The target was a DUF2147 domain-containing protein from Gammaproteobacteria.

Target sequence: MKMPLISTSLSVLCGLLLLTTAQAADPHSPVGQWKTIDDKSGKPKSIVQITEDNGILTGKIVELLEGAAEKTCSKCEGNLQDKPLVGMRILWDLKKDGDEWIDGKIFNPADGGTYTSKAKLSSNGKTLEVTGKWMFFSKQQQWQRVN

Starting antibody Fv, numbered sequentially along each chain: VH: QVQLQQSGADLVRPGASVKLSCTASGFTFTNYLMHWVKQRPEQGLEWIGRIDPDNGKAKYAPKFQDKATLTADTSSNTAYLQLSSLTSEDTAVYYCGRGDQAGSWGQGTTLTVSS VL: DIVMTQSQKLMSTSVGDRVSITCKASQIVSYKVAWYQQKPGQSPKPLIYLADDRHTGVPDRFTGSGSGTDFTLTINNVQSDDLADYFCLQYRQMPLTFGAGTKLELK

Folding the sequences together gives this model.
Amino acid sequence: MKMPLISTSLSVLCGLLLLTTAQAADPHSPVGQWKTIDDKSGKPKSIVQITEDNGILTGKIVELLEGAAEKTCSKCEGNLQDKPLVGMRILWDLKKDGDEWIDGKIFNPADGGTYTSKAKLSSNGKTLEVTGKWMFFSKQQQWQRVN
Amino acid sequence: QVQLQQSGADLVRPGASVKLSCTASGFTFTNYLMHWVKQRPEQGLEWIGRIDPDNGKAKYAPKFQDKATLTADTSSNTAYLQLSSLTSEDTAVYYCGRGDQAGSWGQGTTLTVSS
Amino acid sequence: DIVMTQSQKLMSTSVGDRVSITCKASQIVSYKVAWYQQKPGQSPKPLIYLADDRHTGVPDRFTGSGSGTDFTLTINNVQSDDLADYFCLQYRQMPLTFGAGTKLELK
């Protein structure tokens, strides 16, 4: 008996039941979950959760997928060496500027490097182009919104 | 596909300046750092510097700080290396390269400085 | 400046052999080392980055290893097409610095 009780328990209980009020993805916002792709294999590597606080975006790895080579950061330095990738903050300080989010940072666990980052949504909101630049390397990735 | 096409060989006199070019295709030019490298048989490979075409900012090896100027023209997808006050020590092959995992280098430009 | 030393300037080998080319940094560079192949009249070709990651299209007989200061490029089952100059690069800090190179030739 799945649904008839909903009218009765909807008040606070439905909100409690597990109703994170997950809004439908806003195609004009990077907030949400994103699938990243491993450049070498072409396979899905991780799920990154992007959140916003006071107009500033933060992203962390919430799940590793089949394309992930490791579960820990073996090439990280200092206190991040060998730390788990799940839960790791990898994107921060992105601020909106027109149709882009700029002046952020992205951490690449594969090389242990922190890059200056910018992000741009596709017009349909389903793809996020993430770029990172640091001194000697630059990288561009296309992240796919999880539906 | 990624391509970096460099300008042709050049013969110049000491004291002059020269501007070498590297034209990019097959990728978004402003999303990647562009590097320049000098190669001489006895001195090997030397990193000159790199430029970010998105903002025009360059960084240089100290040895080249007063010799080289890096610029980029986003309308033509072209990076430039200008060398000033040329001497025989500037005779070399010069490479441009894209700084990323795929790693692409231009074919090189031979510069000869001769009186 | 970080000095990258390739102690062997010339190595002789035979097709089918396994060779190891070494590179030593004058200070710790962690994993920030790349390897390049260059044939006469050609631009350098990237082989390895991050000490042990192959660039796209590089055969798996090319293997990079090491961390810190001591790095090795190993070529298994050497082919005649592998006869070239090989050099390392550190990119831990500016300026980027290259090793002087190791020439690989047939016996």

All structures and binding effects described here were model predictions, and experiments might show otherwise.

## Trial 1: heavy-chain N31D, light-chain K32R

Heavy-chain N31 had rested against target T131 and hydrogen-bonded to Q140, while light-chain K32 had bonded to the backbone of target D111. Together, N31D and K32R gave better predicted binding, and both were carried forward.

The aspartate kept the old contacts despite lying near the like charge of target E129. The arginine kept its bond and added a salt bridge to target E77, a bond to the G112 backbone and packing against W134. Its broad guanidinium group, able to serve several partners, plausibly explained the gain, although neither edit was tested alone.

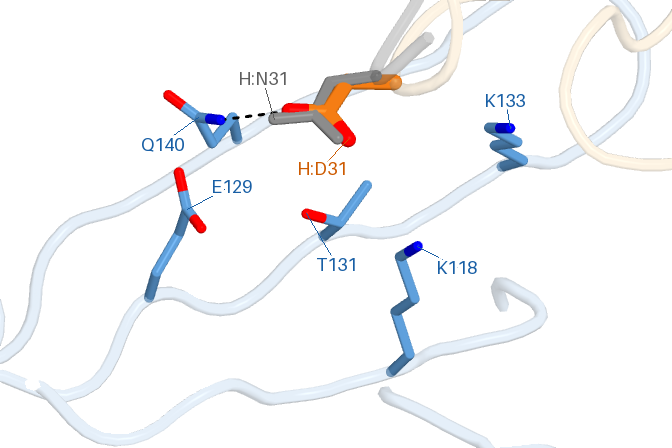
Heavy-chain N31D near target E129, T131 and Q140, with the old side chain gray, the new one orange and target residues blue. Here and below, any dashes link polar atoms that lie close in one sampled model; a bond that most other predictions lack is treated as absent in the text.

## Trial 2: light-chain D53E

Light-chain D53, in CDR-L2, had formed a salt bridge with target K75. In this binder, D53E did not appreciably alter modelled binding and was not kept. The longer glutamate reached target K40 as well as K75, but its greater flexibility may have offset the extra bridge.

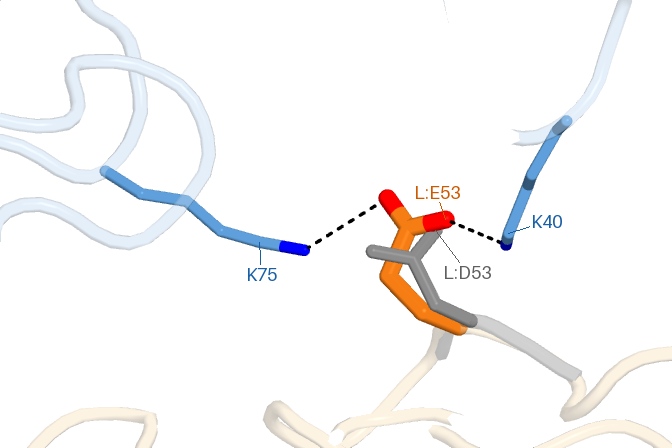
Light-chain D53E with target K40 and K75.

## Trial 3: light-chain R32E and R54H

Light-chain R32 had engaged target E77, D111, G112 and W134, and the backbone of light-chain R54 had bonded to target K40. The predicted consequence of R32E and R54H for complex formation was a large loss.

No reliable bound structure emerged. A glutamate facing the acidic target residues E77 and D111 would probably have been repelled, though the histidine could also have contributed.

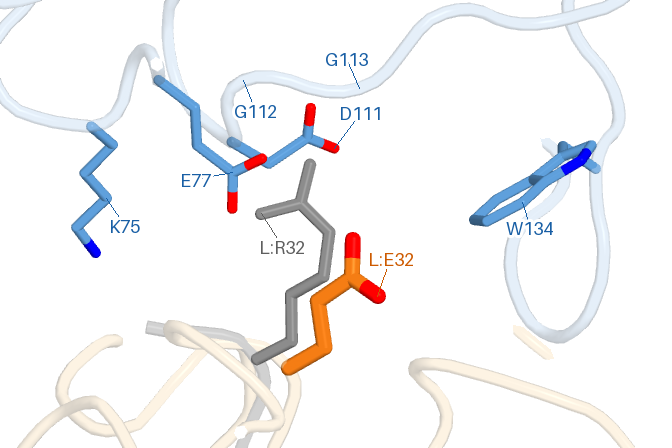
Light-chain R32E with target E77, D111, G112 and W134.

## Trial 4: heavy-chain D54S, light-chain Y31W

Heavy-chain D54 had made a salt bridge to target K118, and light-chain Y31 had lain against target K75. Under D54S and Y31W, computed affinity moved downward.

The serine hydrogen-bonded to target K133, the tryptophan covered target K75 and E77, and heavy-chain D31 took over the bridge to K118. Removing a negative charge beside two lysines may have been costly, but that effect could not be separated from the bulkier ring's.

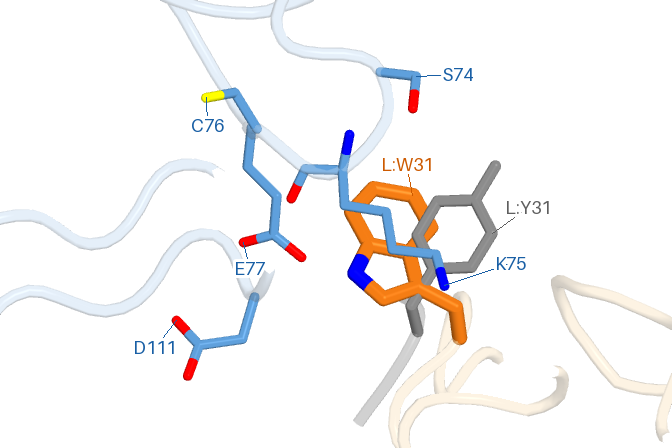
Light-chain Y31W with target S74, K75 and E77.

## Trial 5: heavy-chain D31E, light-chain D53P

Heavy-chain D31 had contacted target T131 and Q140, while light-chain D53 had paired with target K75. The prediction for D31E with D53P read as a probable loss in affinity.

The glutamate bridged to target K118 and bonded to T131, giving up Q140. The proline only grazed target K40, and K75 lost both that salt bridge and its bond to the light-chain L50 backbone. The weakened hold on K75 was a plausible cause, though neither edit was isolated.

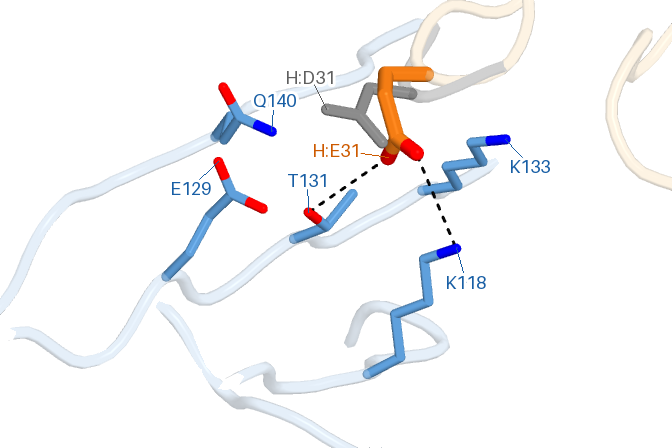
Heavy-chain D31E with target K118, T131 and Q140.

## Trial 6: heavy-chain L33S

Heavy-chain L33, in CDR-H1, had leaned on target K133 and bonded through its backbone to S138. In short, L33S was predicted to bind far worse. The complex could not be modelled with confidence. Serine was probably too small and polar to replace leucine's hydrophobic packing.

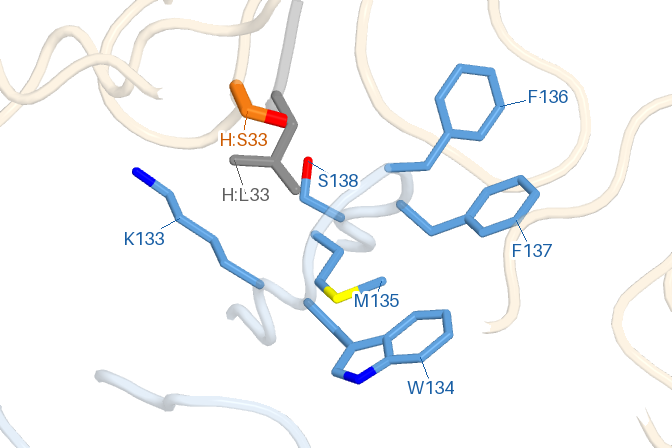
Heavy-chain L33S with target K133, F136, F137 and S138.

## Trial 7: heavy-chain L33F

The same leucine, which touched target K133 and S138, next became phenylalanine. In this binder, L33F sharply reduced predicted binding.

The ring touched every target residue from K133 to F137. However, heavy-chain D54 lost its bridge to target K118, heavy-chain G99 lost one bond to target S138, and light-chain Y49 left target F137. The added bulk seemed to win local contacts by displacing the surrounding interface.

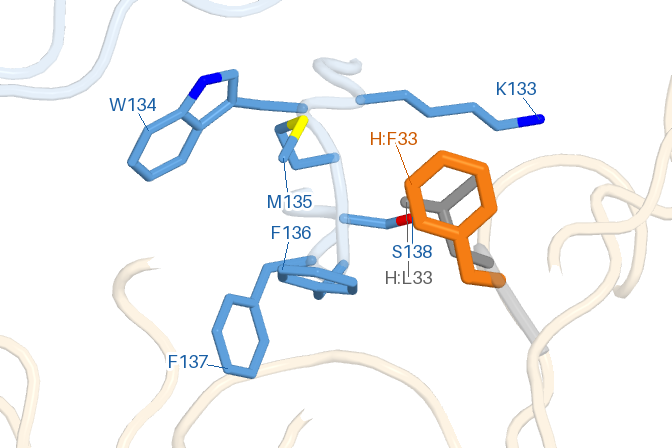
Heavy-chain L33F with target residues K133 through S138.

## Trial 8: heavy-chain L33I, light-chain Y31K

Heavy-chain L33 had sat against target K133, and light-chain Y31 against target K75. For complex formation, L33I and Y31K together meant a large computed loss.

There was no dependable structure to inspect. Isoleucine branches closer to the backbone than leucine and may have fitted poorly, while the new lysine may have repelled target K75. Either or both could have been responsible.

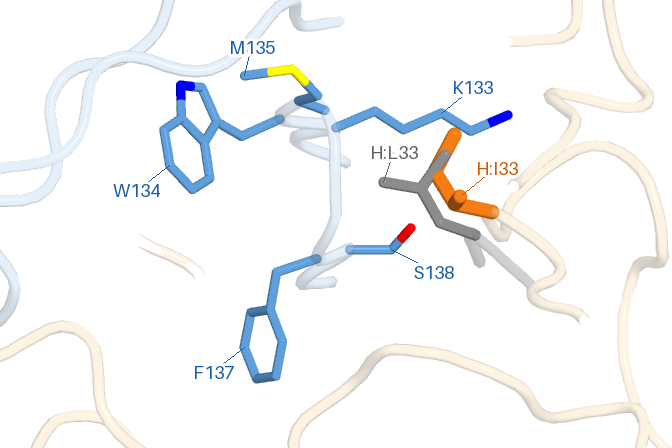
Heavy-chain L33I with target K133, F137 and S138.

## Trial 9: heavy-chain D31N, light-chain R32F

Heavy-chain D31 had touched target T131 and Q140, and light-chain R32 had made polar contacts with target E77, D111 and G112 while lying on W134. Under D31N and R32F, expected affinity fell.

The restored asparagine hydrogen-bonded to target E129 and Q140. The phenylalanine kept only the W134 contact, and light-chain D53 lost its bridge to target K75. Since the asparagine looked well accommodated, losing the arginine's polar contacts was the likelier explanation.

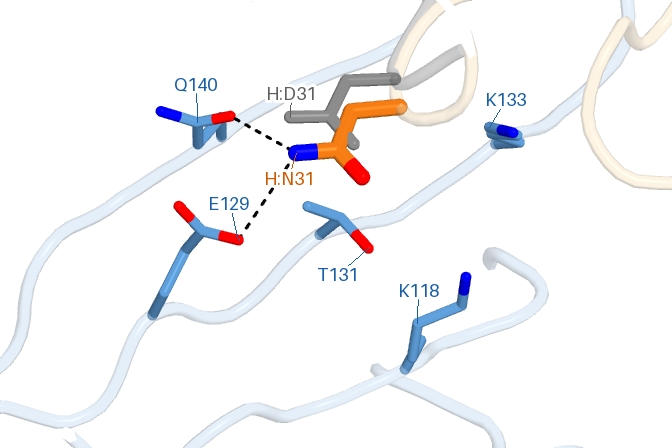
Heavy-chain D31N with target E129, T131 and Q140.

## Trial 10: heavy-chain Y32D, light-chain R54S

Heavy-chain Y32 had rested on target S138, and light-chain R54 had used its backbone to bond to target K40. The modelled result for Y32D with R54S suggested no real difference, so neither was kept.

The aspartate hydrogen-bonded to S138, perhaps compensating for the lost packing. The serine preserved the K40 bond, as might be expected of a contact that needed no side chain.

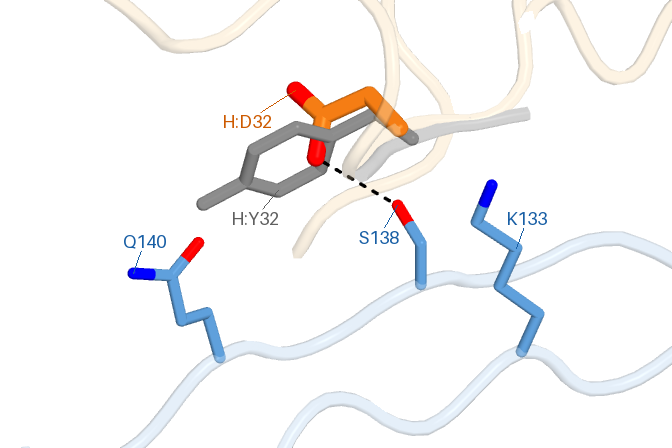
Heavy-chain Y32D with target K133, S138 and Q140.

## Trial 11: heavy-chain Q101Y, light-chain Y91M

Heavy-chain Q101, in CDR-H3, had only brushed target D39, F137 and K139. Light-chain Y91, in CDR-L3, had pressed against target F136 and F137. Put briefly, Q101Y with Y91M improved predicted binding, and both joined the best design so far.

The new tyrosine hydrogen-bonded to target D111 and packed against D111 and F137, while the methionine retained both phenylalanines. Heavy-chain L33 also gained contact with them, although a few light-chain contacts disappeared. Filling a loosely occupied site with a ring and a hydroxyl plausibly helped, but the flexible methionine may have shared the credit.

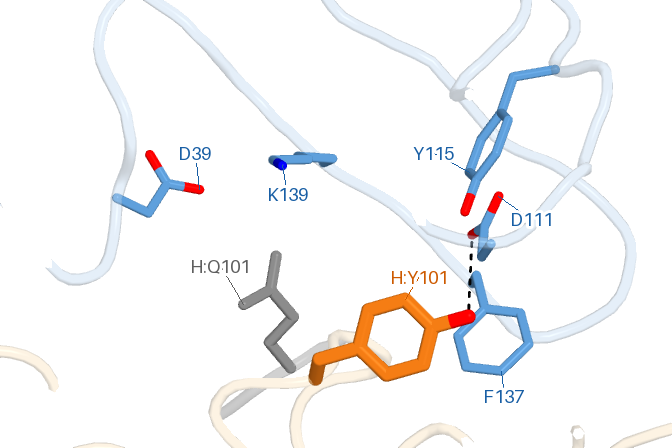
Heavy-chain Q101Y with target D39, D111, F137 and K139.

## Trial 12: heavy-chain R50K

Heavy-chain R50, in CDR-H2, had hydrogen-bonded to the backbone of target M135. In this binder, R50K left computed binding essentially unchanged, and arginine stayed. Lysine made the same bond and also lay against M135, suggesting that either long, positive donor could serve.

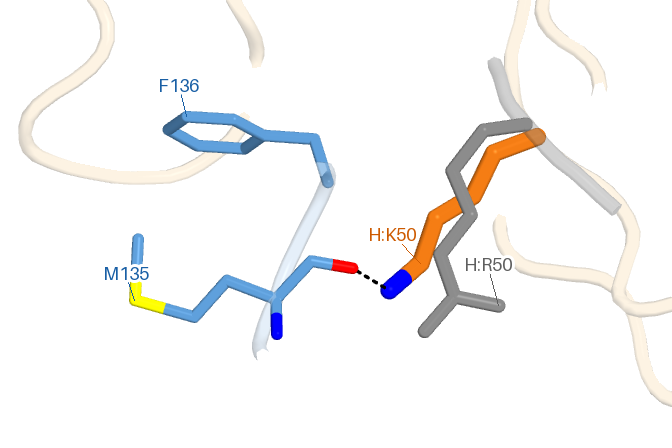
Heavy-chain R50K with target M135 and F136.

## Trial 13: heavy-chain G99S, light-chain Y49F

The backbone of heavy-chain G99 had bonded to target S138. Light-chain Y49, a framework residue, had touched and hydrogen-bonded to target K40. The modelled effect of G99S and Y49F on complex formation was a loss.

The serine kept the backbone bonds and added its own to S138, but the phenylalanine had no stable target contact. Removing the tyrosine hydroxyl may have released K40, or replacing glycine may have strained CDR-H3.

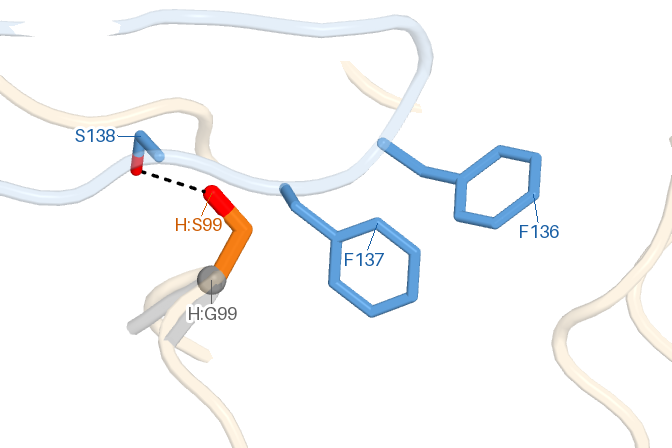
Heavy-chain G99S with target F136, F137 and S138.

## Trial 14: heavy-chain H35I

Heavy-chain H35 had packed against target F136 and hydrogen-bonded to its backbone. Under H35I, predicted affinity moved upward, and the edit entered the best design so far.

The isoleucine scarcely reached F136, although heavy-chain R50 now lay against that residue. The contacts did not readily explain the gain. A nonpolar side chain may simply have been easier to bury there.

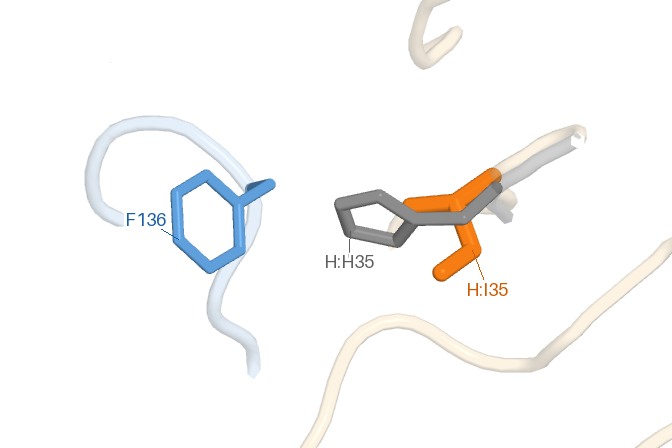
Heavy-chain H35I with target F136.

## Trial 15: heavy-chain D52E

Heavy-chain D52, in CDR-H2, had held target K133 through packing and a salt bridge. The prediction for D52E pointed to a large loss in affinity.

The glutamate kept both contacts, but heavy-chain D54 switched its bridge from target K118 to K133. The extra methylene apparently upset an arrangement in which each acid had its own lysine.

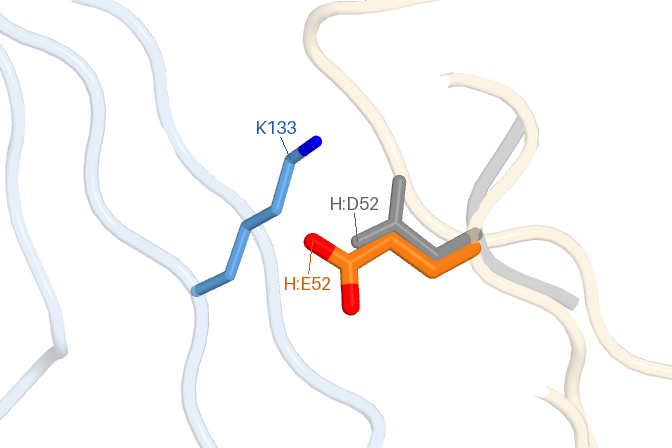
Heavy-chain D52E with target K133.

## The final design

The best design overall carried heavy-chain N31D, H35I and Q101Y with light-chain K32R and Y91M. It was predicted to bind far better than the starting antibody, with a confidently modelled interface.

Final sequence: VH: QVQLQQSGADLVRPGASVKLSCTASGFTFTDYLMIWVKQRPEQGLEWIGRIDPDNGKAKYAPKFQDKATLTADTSSNTAYLQLSSLTSEDTAVYYCGRGDYAGSWGQGTTLTVSS VL: DIVMTQSQKLMSTSVGDRVSITCKASQIVSYRVAWYQQKPGQSPKPLIYLADDRHTGVPDRFTGSGSGTDFTLTINNVQSDDLADYFCLQMRQMPLTFGAGTKLELK

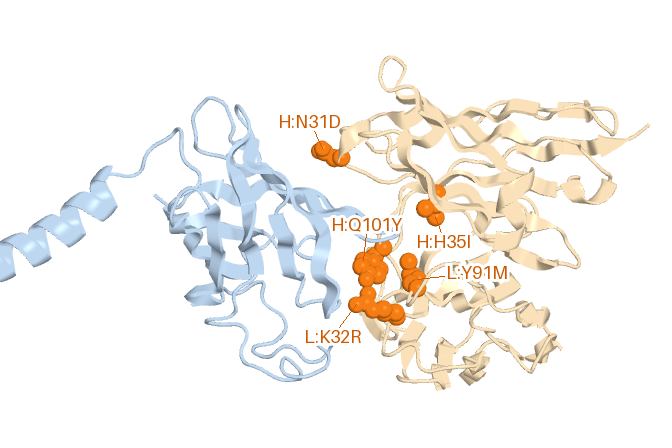
The final complex, with the target pale blue, the binder pale orange and side chains that differ from the start as orange spheres.

## What the predictions favored

The predictions favored a close hydrophobic fit around target M135, F136 and F137, supplied by heavy-chain L33 and Y101 and light-chain M91, M94 and L96. Heavy-chain position 33 preferred leucine to both a small polar residue and a larger ring, and position 35 preferred isoleucine to histidine. Backbone bonds from heavy-chain L33 and G99 secured target S138.

Around this core, the favored designs matched charges at suitable distances. Heavy-chain D52 and D54 met target K133 and K118, and light-chain D52 and D53 met target K75. Target D111 received hydrogen bonds from light-chain R32 and heavy-chain Y101, while light-chain R92 paired with target E77.

The clearest changes to avoid were resizing heavy-chain L33 and lengthening heavy-chain D52. Paired edits also cautioned, less decisively, against removing the charge of light-chain R32, light-chain D53 or heavy-chain D54. Extra contacts at one position were a poor guide to predicted binding when they came at the expense of contacts elsewhere.